# Substitutions in a nanobody modelled against a Flavobacteriales S1 motif protein

A phenylalanine on one strand of the target offered the binder both an aromatic ring to lean on and a backbone to pair with. The target was an S1 motif domain-containing protein from Flavobacteriales, possibly a single domain of it, and the binder was a 122-residue nanobody. All structures and changes in binding were computed, and none was checked by experiment.

Target sequence: MKDDSKNQITITINSVDKETKQRRVNKFDTVVVRKEGIGYLMKTFDKVGQYVTDSTGSVKIRIDSSKICDISVSGLNVLGGDMYNPGYLKDGQEVNIEVISIENR

Starting nanobody: EVQVVESGGGLVQPGGSLRLSCAASGFSLSDPDIVLGWYRQAPGNQHERVAIIYGLGFTLYPDSVKGRFTISRDNAKNTGYLQMNSLKSEDTAVYYCATFRDTEDPNSKGYWGQGTQVTVSS

The predicted pose of the binder on its target:
Amino acid sequence: MKDDSKNQITITINSVDKETKQRRVNKFDTVVVRKEGIGYLMKTFDKVGQYVTDSTGSVKIRIDSSKICDISVSGLNVLGGDMYNPGYLKDGQEVNIEVISIENR
Amino acid sequence: EVQVVESGGGLVQPGGSLRLSCAASGFSLSDPDIVLGWYRQAPGNQHERVAIIYGLGFTLYPDSVKGRFTISRDNAKNTGYLQMNSLKSEDTAVYYCATFRDTEDPNSKGYWGQGTQVTVSS
Repeated sequence: MKDDSKNQITITINSVDKETKQRRVNKFDTVVVRKEGIGYLMKTFDKVGQYVTDSTGSVKIRIDSSKICDISVSGLNVLGGDMYNPGYLKDGQEVNIEVISIENR
Repeated sequence: EVQVVESGGGLVQPGGSLRLSCAASGFSLSDPDIVLGWYRQAPGNQHERVAIIYGLGFTLYPDSVKGRFTISRDNAKNTGYLQMNSLKSEDTAVYYCATFRDTEDPNSKGYWGQGTQVTVSS
């Protein structure tokens, strides 16, 4: 449950429109954090957090810095995300995640 | 049990092509909640998302591969694919297939495979 408390850090995720390079203010995008896990027969990719950006397009999230982490950002017709190796992200870091429009169908 | 297995990696010359396969078992790729992605890691680099396909068919690519890589799936074979064209030396990496559910279930898990090596070199 908690061996990750020692490696937990807080970072700020900014949701950024890839085309305009501007933060997505007042969009309230969803940020989902997944981390690598060890399943019995196969590596797992476990959801460990879900957050919503504030009116400035930002949100503070907690991640386990000792594991590979996937951070996904989604909003109305936009998606983005990035993956980070252990030790890459530092406590207090701001991270821009660019989102792009998905095709309507 | 849920499982994904990558195949199709190998050594290829710059400008060449490869098609990677992601054979899924224990779940159906036709499920609209299932998201399938391809990721890669070269030594010393971050893991990079290189292609995502959602259950309804939406796709995403980073600029580094857009126009060169195409993700697809064949629901009848329960298999995803990554067609990689115009390969460059910087595409050398271990490529991973991963799946997860795009739902609100807090207990949902994704899975990713063992990886398949792609080497672009003369």

Residues were numbered sequentially along each chain, without an antibody scheme. In the starting model, the nanobody's third complementarity-determining region (CDR3) and the adjoining framework ran alongside the target strand carrying that phenylalanine, F45. CDR2 lay against target L79 and I102, while other framework residues met target M83 and N85. Each trial began from the best design so far, and its substitutions were kept only if the prediction improved.

## 1. F58->H

In CDR2, F58 rested against target I102, E103 and N104. With F58->H, the nanobody was likely on par with the starting design, which was retained. The histidine could not be placed reliably, although its flat ring may have been an adequate stand-in for phenylalanine.

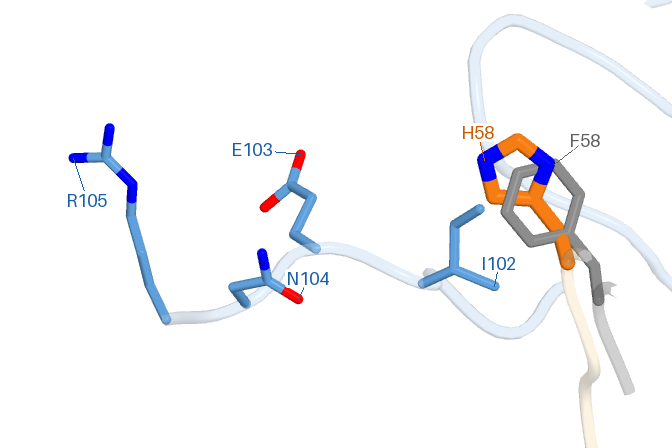
F58->H is shown beside target I102, E103, N104 and R105, with the old side chain in gray, the new one in orange and target residues in blue. Here and below, any dashes link polar atoms that lie close in one sampled model; the text goes by what most predictions agree on, which may be fewer bonds.

## 2. L60->F

L60, also in CDR2, touched a hydrophobic patch formed by target L79, I100 and I102. Predicted binding held steady with L60->F, and leucine stayed. The phenylalanine met L79 and I100 but no longer I102, suggesting that the patch accommodated a larger side chain without rewarding it.

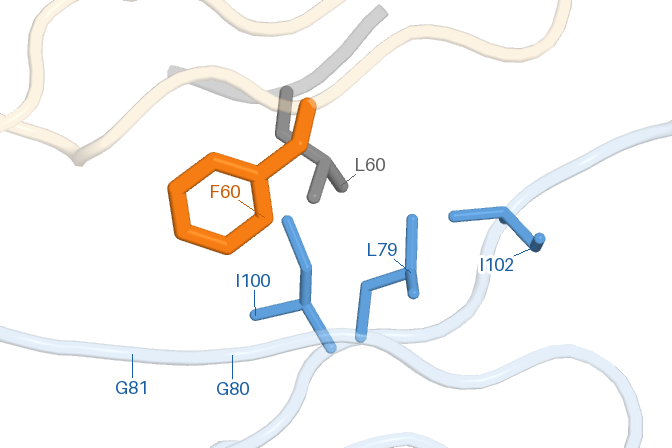
L60->F is shown with target L79, I100 and I102.

## 3. G110->M

G110 in CDR3 formed a backbone-to-backbone hydrogen bond with target F45. Relative to the starting design, G110->M left the modelled association about the same and was not kept. Methionine preserved the bond and lay against F45, while binder Q114 gained a hydrogen bond to the backbone of target L41. Losses elsewhere may have offset these gains: binder Q46 gave up its bond to the target N85 backbone, and binder F100 and W112 parted from target R34 and I68, respectively.

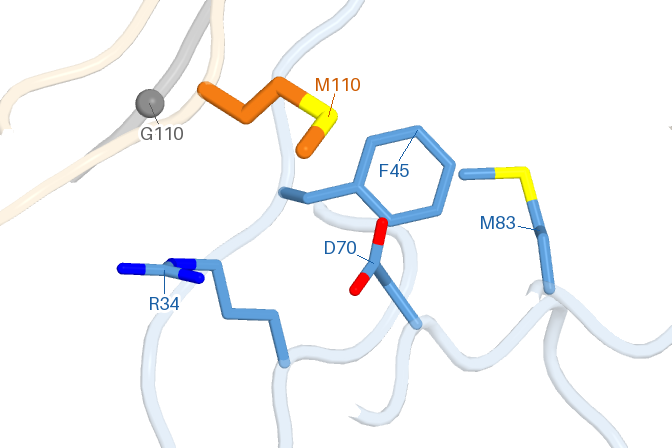
G110->M is shown with target R34, F45, D70 and M83.

## 4. G110->L

Leucine next replaced the same glycine, whose backbone paired with target F45. The sequence containing G110->L was predicted to bind more loosely and was set aside. No dependable pose emerged. Leucine branches nearer the backbone than the flexible, unbranched methionine ends, and that bulk may have been harder to fit beside the target strand.

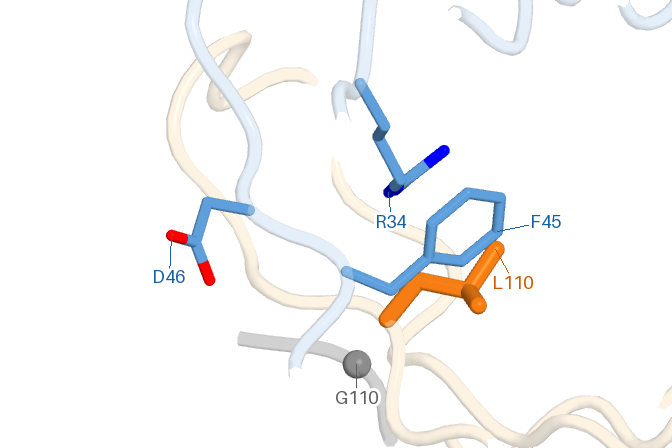
G110->L is laid onto the earlier design's pose beside target R34, F45 and D46.

## 5. L56->D

L56 in CDR2 had no persistent contact with the target. L56->D likely made a better binder than the starting design and was carried forward. The aspartate formed a salt bridge with target R105, and binder Y54 and F58 now also lay against that arginine. Farther away, binder H47 gained a backbone hydrogen bond to target N85. The negative charge plausibly held R105 where the neighbouring rings could reach it.

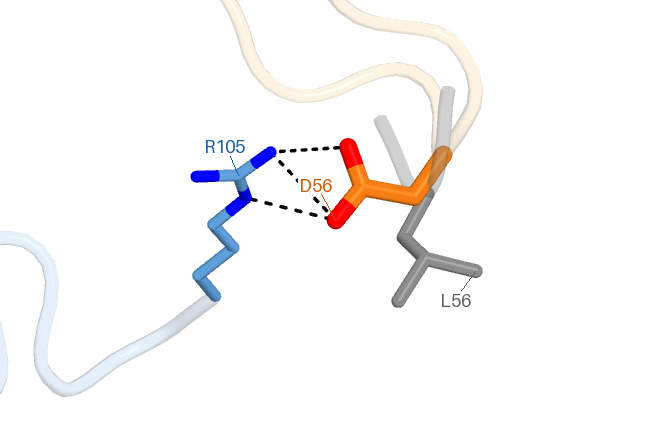
L56->D is shown with target R105.

## 6. G110->H

In the design carrying D56, histidine replaced G110, still hydrogen-bonded to the backbone of target F45. Computed binding deteriorated versus the best design so far, and glycine remained. The new contacts were uncertain, but a rigid ring may have crowded the paired backbones, as proposed for leucine.

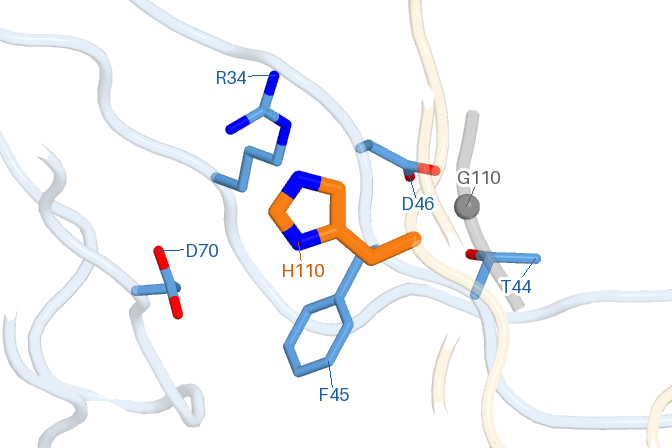
G110->H is laid onto the earlier design's pose near target R34, T44, F45, D46 and D70.

## 7. F100->W

F100 in CDR3 leaned on target R34. Relative to the best design so far, F100->W greatly strengthened the predicted association and was adopted. Tryptophan touched both R34 and F45 of the target, although binder K109 lost its salt bridge with target D46. The broader indole ring probably spanned the arginine and the phenylalanine more effectively, since it suits both cationic and aromatic neighbours.

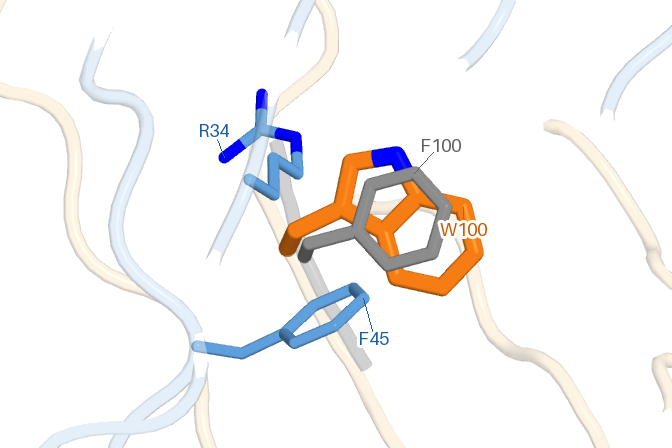
F100->W is shown with target R34 and F45.

## 8. Y54->I and T103->I

Y54 in CDR2 lay against target L79 and R105, and T103 in CDR3 made a backbone hydrogen bond to target K47. The sequence containing Y54->I and T103->I was predicted to bind far more loosely, and neither substitution was kept. Neither isoleucine could be positioned with confidence. Loss of the aromatic face beside R105 was a possible cause, but its effect could not be separated from the change in CDR3.

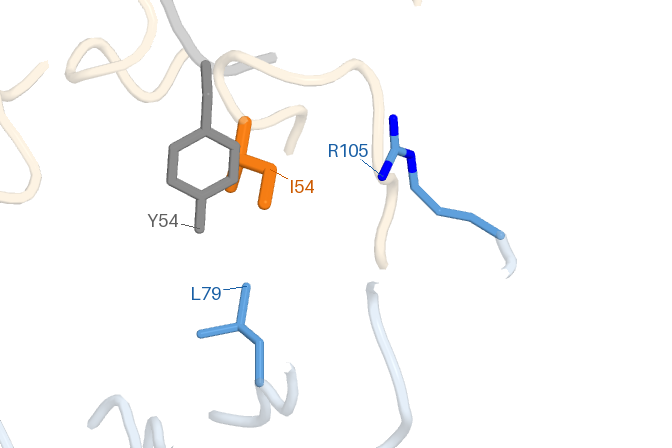
Y54->I is shown with target L79 and R105.

## 9. F58->Q

By this stage, binder F58 contacted target I102 and R105. F58->Q likely gave a much poorer binder than the best design so far and was dropped. Glutamine still touched I102 and hydrogen-bonded to its backbone, and binder Y39 gained a hydrogen bond to target D70. However, R105 lost its contacts with binder positions 54 and 58 and its salt bridge with D56. A ring at 58 apparently supported this cluster, a reading compatible with the tolerance of histidine, although that was tested before D56 was present.

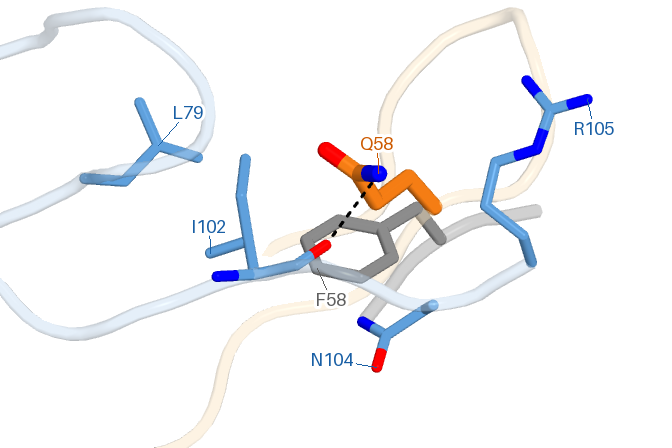
F58->Q is shown with target L79, I102, N104 and R105.

## 10. F58->S and R101->S

Serines replaced both F58, which rested on target I102 and R105, and CDR3 residue R101, which made a backbone hydrogen bond to target R34. Modelled binding declined versus the best design so far, so the pair was discarded. S101 preserved the backbone bond, whereas S58 only grazed target E103. The missing ring was therefore a plausible cause, though a contribution from R101->S could not be excluded.

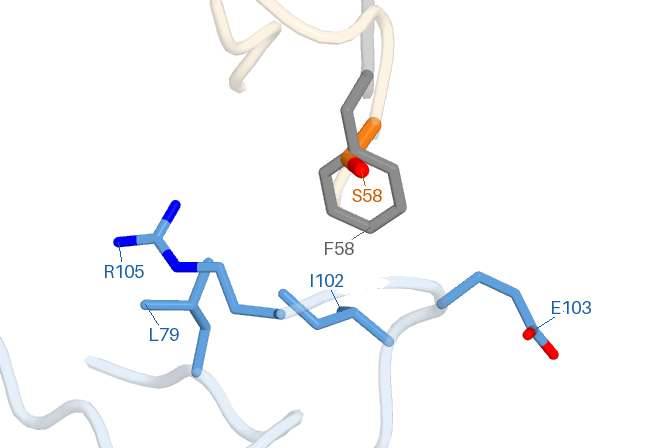
F58->S is shown with target L79, I102, E103 and R105.

## 11. W100->Q and G110->Y

Binder W100 covered target R34 and F45, and G110 paired with the F45 backbone. Relative to the best design so far, W100->Q with G110->Y sharply weakened the computed association, and both were rejected. Neither new residue had a reliable placement. Removing the indole and crowding the strand would each fit earlier trials, but their shares of the loss were unknown.

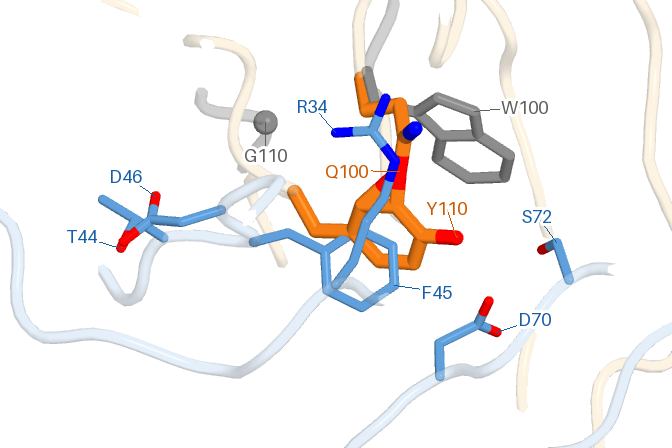
W100->Q and G110->Y are laid onto the earlier design's pose near target R34, T44, F45, D46, D70 and S72.

## 12. E104->D and K109->I

In CDR3, E104 hydrogen-bonded to target Q50, while K109 only brushed target F45 and D46. The sequence containing E104->D and K109->I was expected to bind about as tightly as the best design so far and was not taken forward. The shorter aspartate made only slight contact with target K47 and Q50, and isoleucine settled against target T44. New packing may have balanced the lost hydrogen bond, or neither may have mattered much.

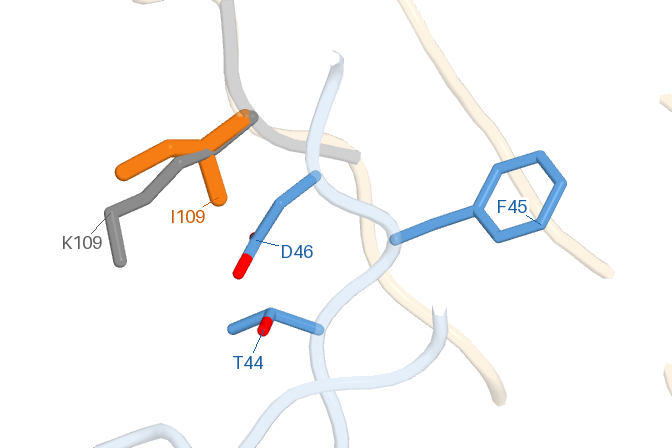
K109->I is shown with target T44, F45 and D46.

## 13. D105->E

D105 in CDR3 scarcely reached target K47. With D105->E, the nanobody was likely a better binder, and it became the best design so far. E105 made a backbone hydrogen bond to K47. Because the charge was unchanged, the extra methylene may have helped by letting the loop sit more favorably against the target.

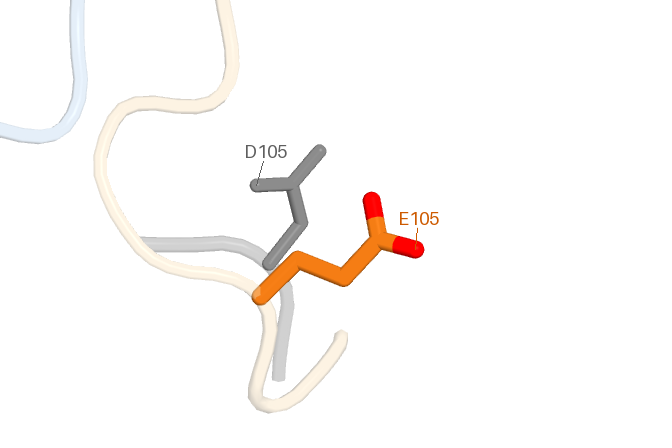
D105->E is shown with no target residue close enough to be drawn.

## 14. F58->E and N107->Y

Binder F58 lay on target I102 and R105, and N107 in CDR3 lightly touched target K47. With F58->E and N107->Y, predicted binding deteriorated steeply, and neither was retained. Tyrosine reached target V48, but glutamate kept only marginal contact with I102 and R105. That arginine again lost binder Y54 and the D56 salt bridge, and binder R101 lost its backbone bond to target R34. The resemblance to F58->Q suggested that even a complementary charge could not replace the ring, although Y107 may also have contributed.

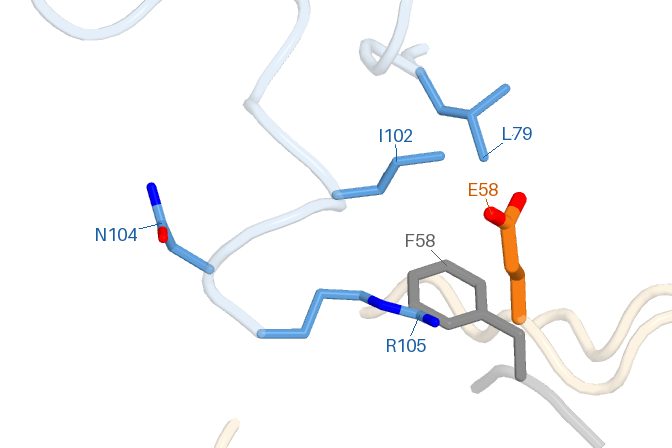
F58->E is shown with target L79, I102, N104 and R105.

## 15. E104->Y and K109->E

Binder E104 still bonded to target Q50, and K109 skimmed target T44, F45 and D46. Relative to the best design so far, E104->Y with K109->E weakened the modelled association, and the pair was set aside. Tyrosine hardly engaged target K47 or Q50, while E109 sat close to the similarly charged D46. Repulsion and the lost hydrogen bond could both have played a part.

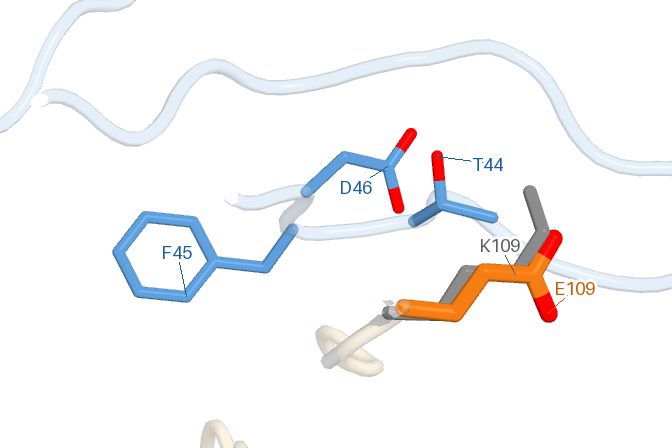
K109->E is shown with target T44, F45 and D46.

## 16. Y54->W and K109->R

Binder Y54 contacted target L79 and R105, while K109 remained at the fringe of target T44, F45 and D46. The sequence containing Y54->W and K109->R was predicted to bind more tightly, and both substitutions were kept. Tryptophan retained the tyrosine's partners, and arginine lay against T44 and D46, forming a salt bridge with the latter. Binder Y111 and W112 lost contact with target T44 and E36, respectively. The gain could have come from the salt bridge, the larger ring or both.

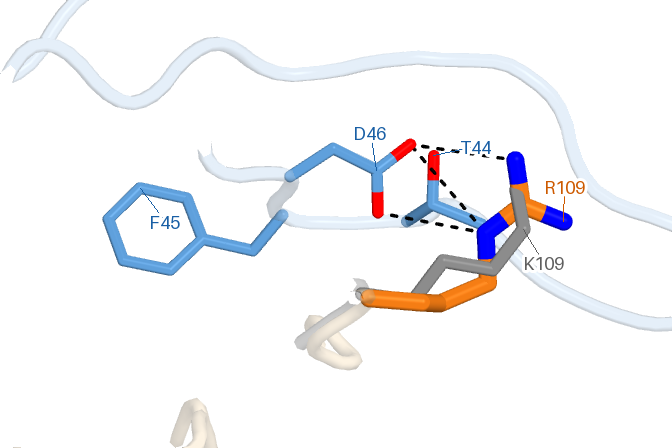
K109->R is shown with target T44, F45 and D46.

## The final design and the preferences of the target

The best design overall came from trial 16 and carried Y54->W, L56->D, F100->W, D105->E and K109->R. It was predicted to bind far better than the starting nanobody, and its interface was modelled with confidence.

Final nanobody: EVQVVESGGGLVQPGGSLRLSCAASGFSLSDPDIVLGWYRQAPGNQHERVAIIWGDGFTLYPDSVKGRFTISRDNAKNTGYLQMNSLKSEDTAVYYCATWRDTEEPNSRGYWGQGTQVTVSS

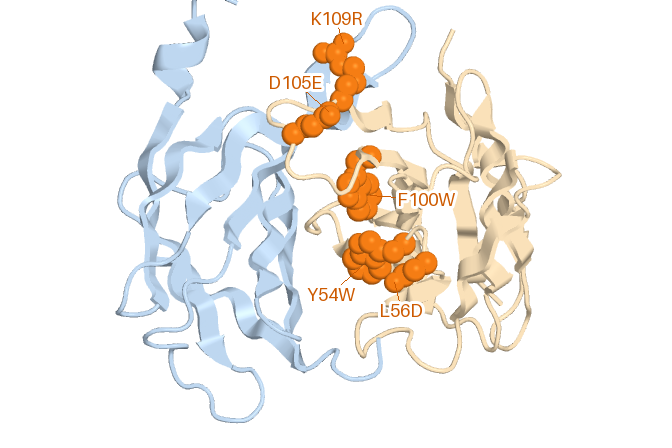
The whole final complex is shown with the target in pale blue, the binder in pale orange and the side chains that differ from the start as orange spheres.

Around target F45, the predictions favored a broad aromatic side chain at binder position 100, covering both R34 and F45, together with backbone hydrogen bonds from binder S108, G110 and W112 to target K47, F45 and K43. Glycine suited position 110 and methionine was tolerated, whereas variants with a branched or ring-bearing residue there fared worse. Glutamate was preferred to aspartate at 105. Opposite target D46, arginine at 109 appeared more suitable than an acid, although this position was only changed alongside others.

Around target R105, the predictions favored aspartate at binder position 56, flanked by a ring at 58 and probably another at 54. Either leucine or phenylalanine served at 60, against target L79. The framework supplied further contacts that were never varied, notably binder Y39, H47 and R49 on target M83, and salt bridges from binder R49 to target D70 and from binder D63 to target K18. The changes to avoid, on these predictions, were loss of the aromatic rings at 54, 58 or 100, branched or rigid bulk at 110, and a negative charge facing target D46, with the most direct evidence at positions 58 and 110.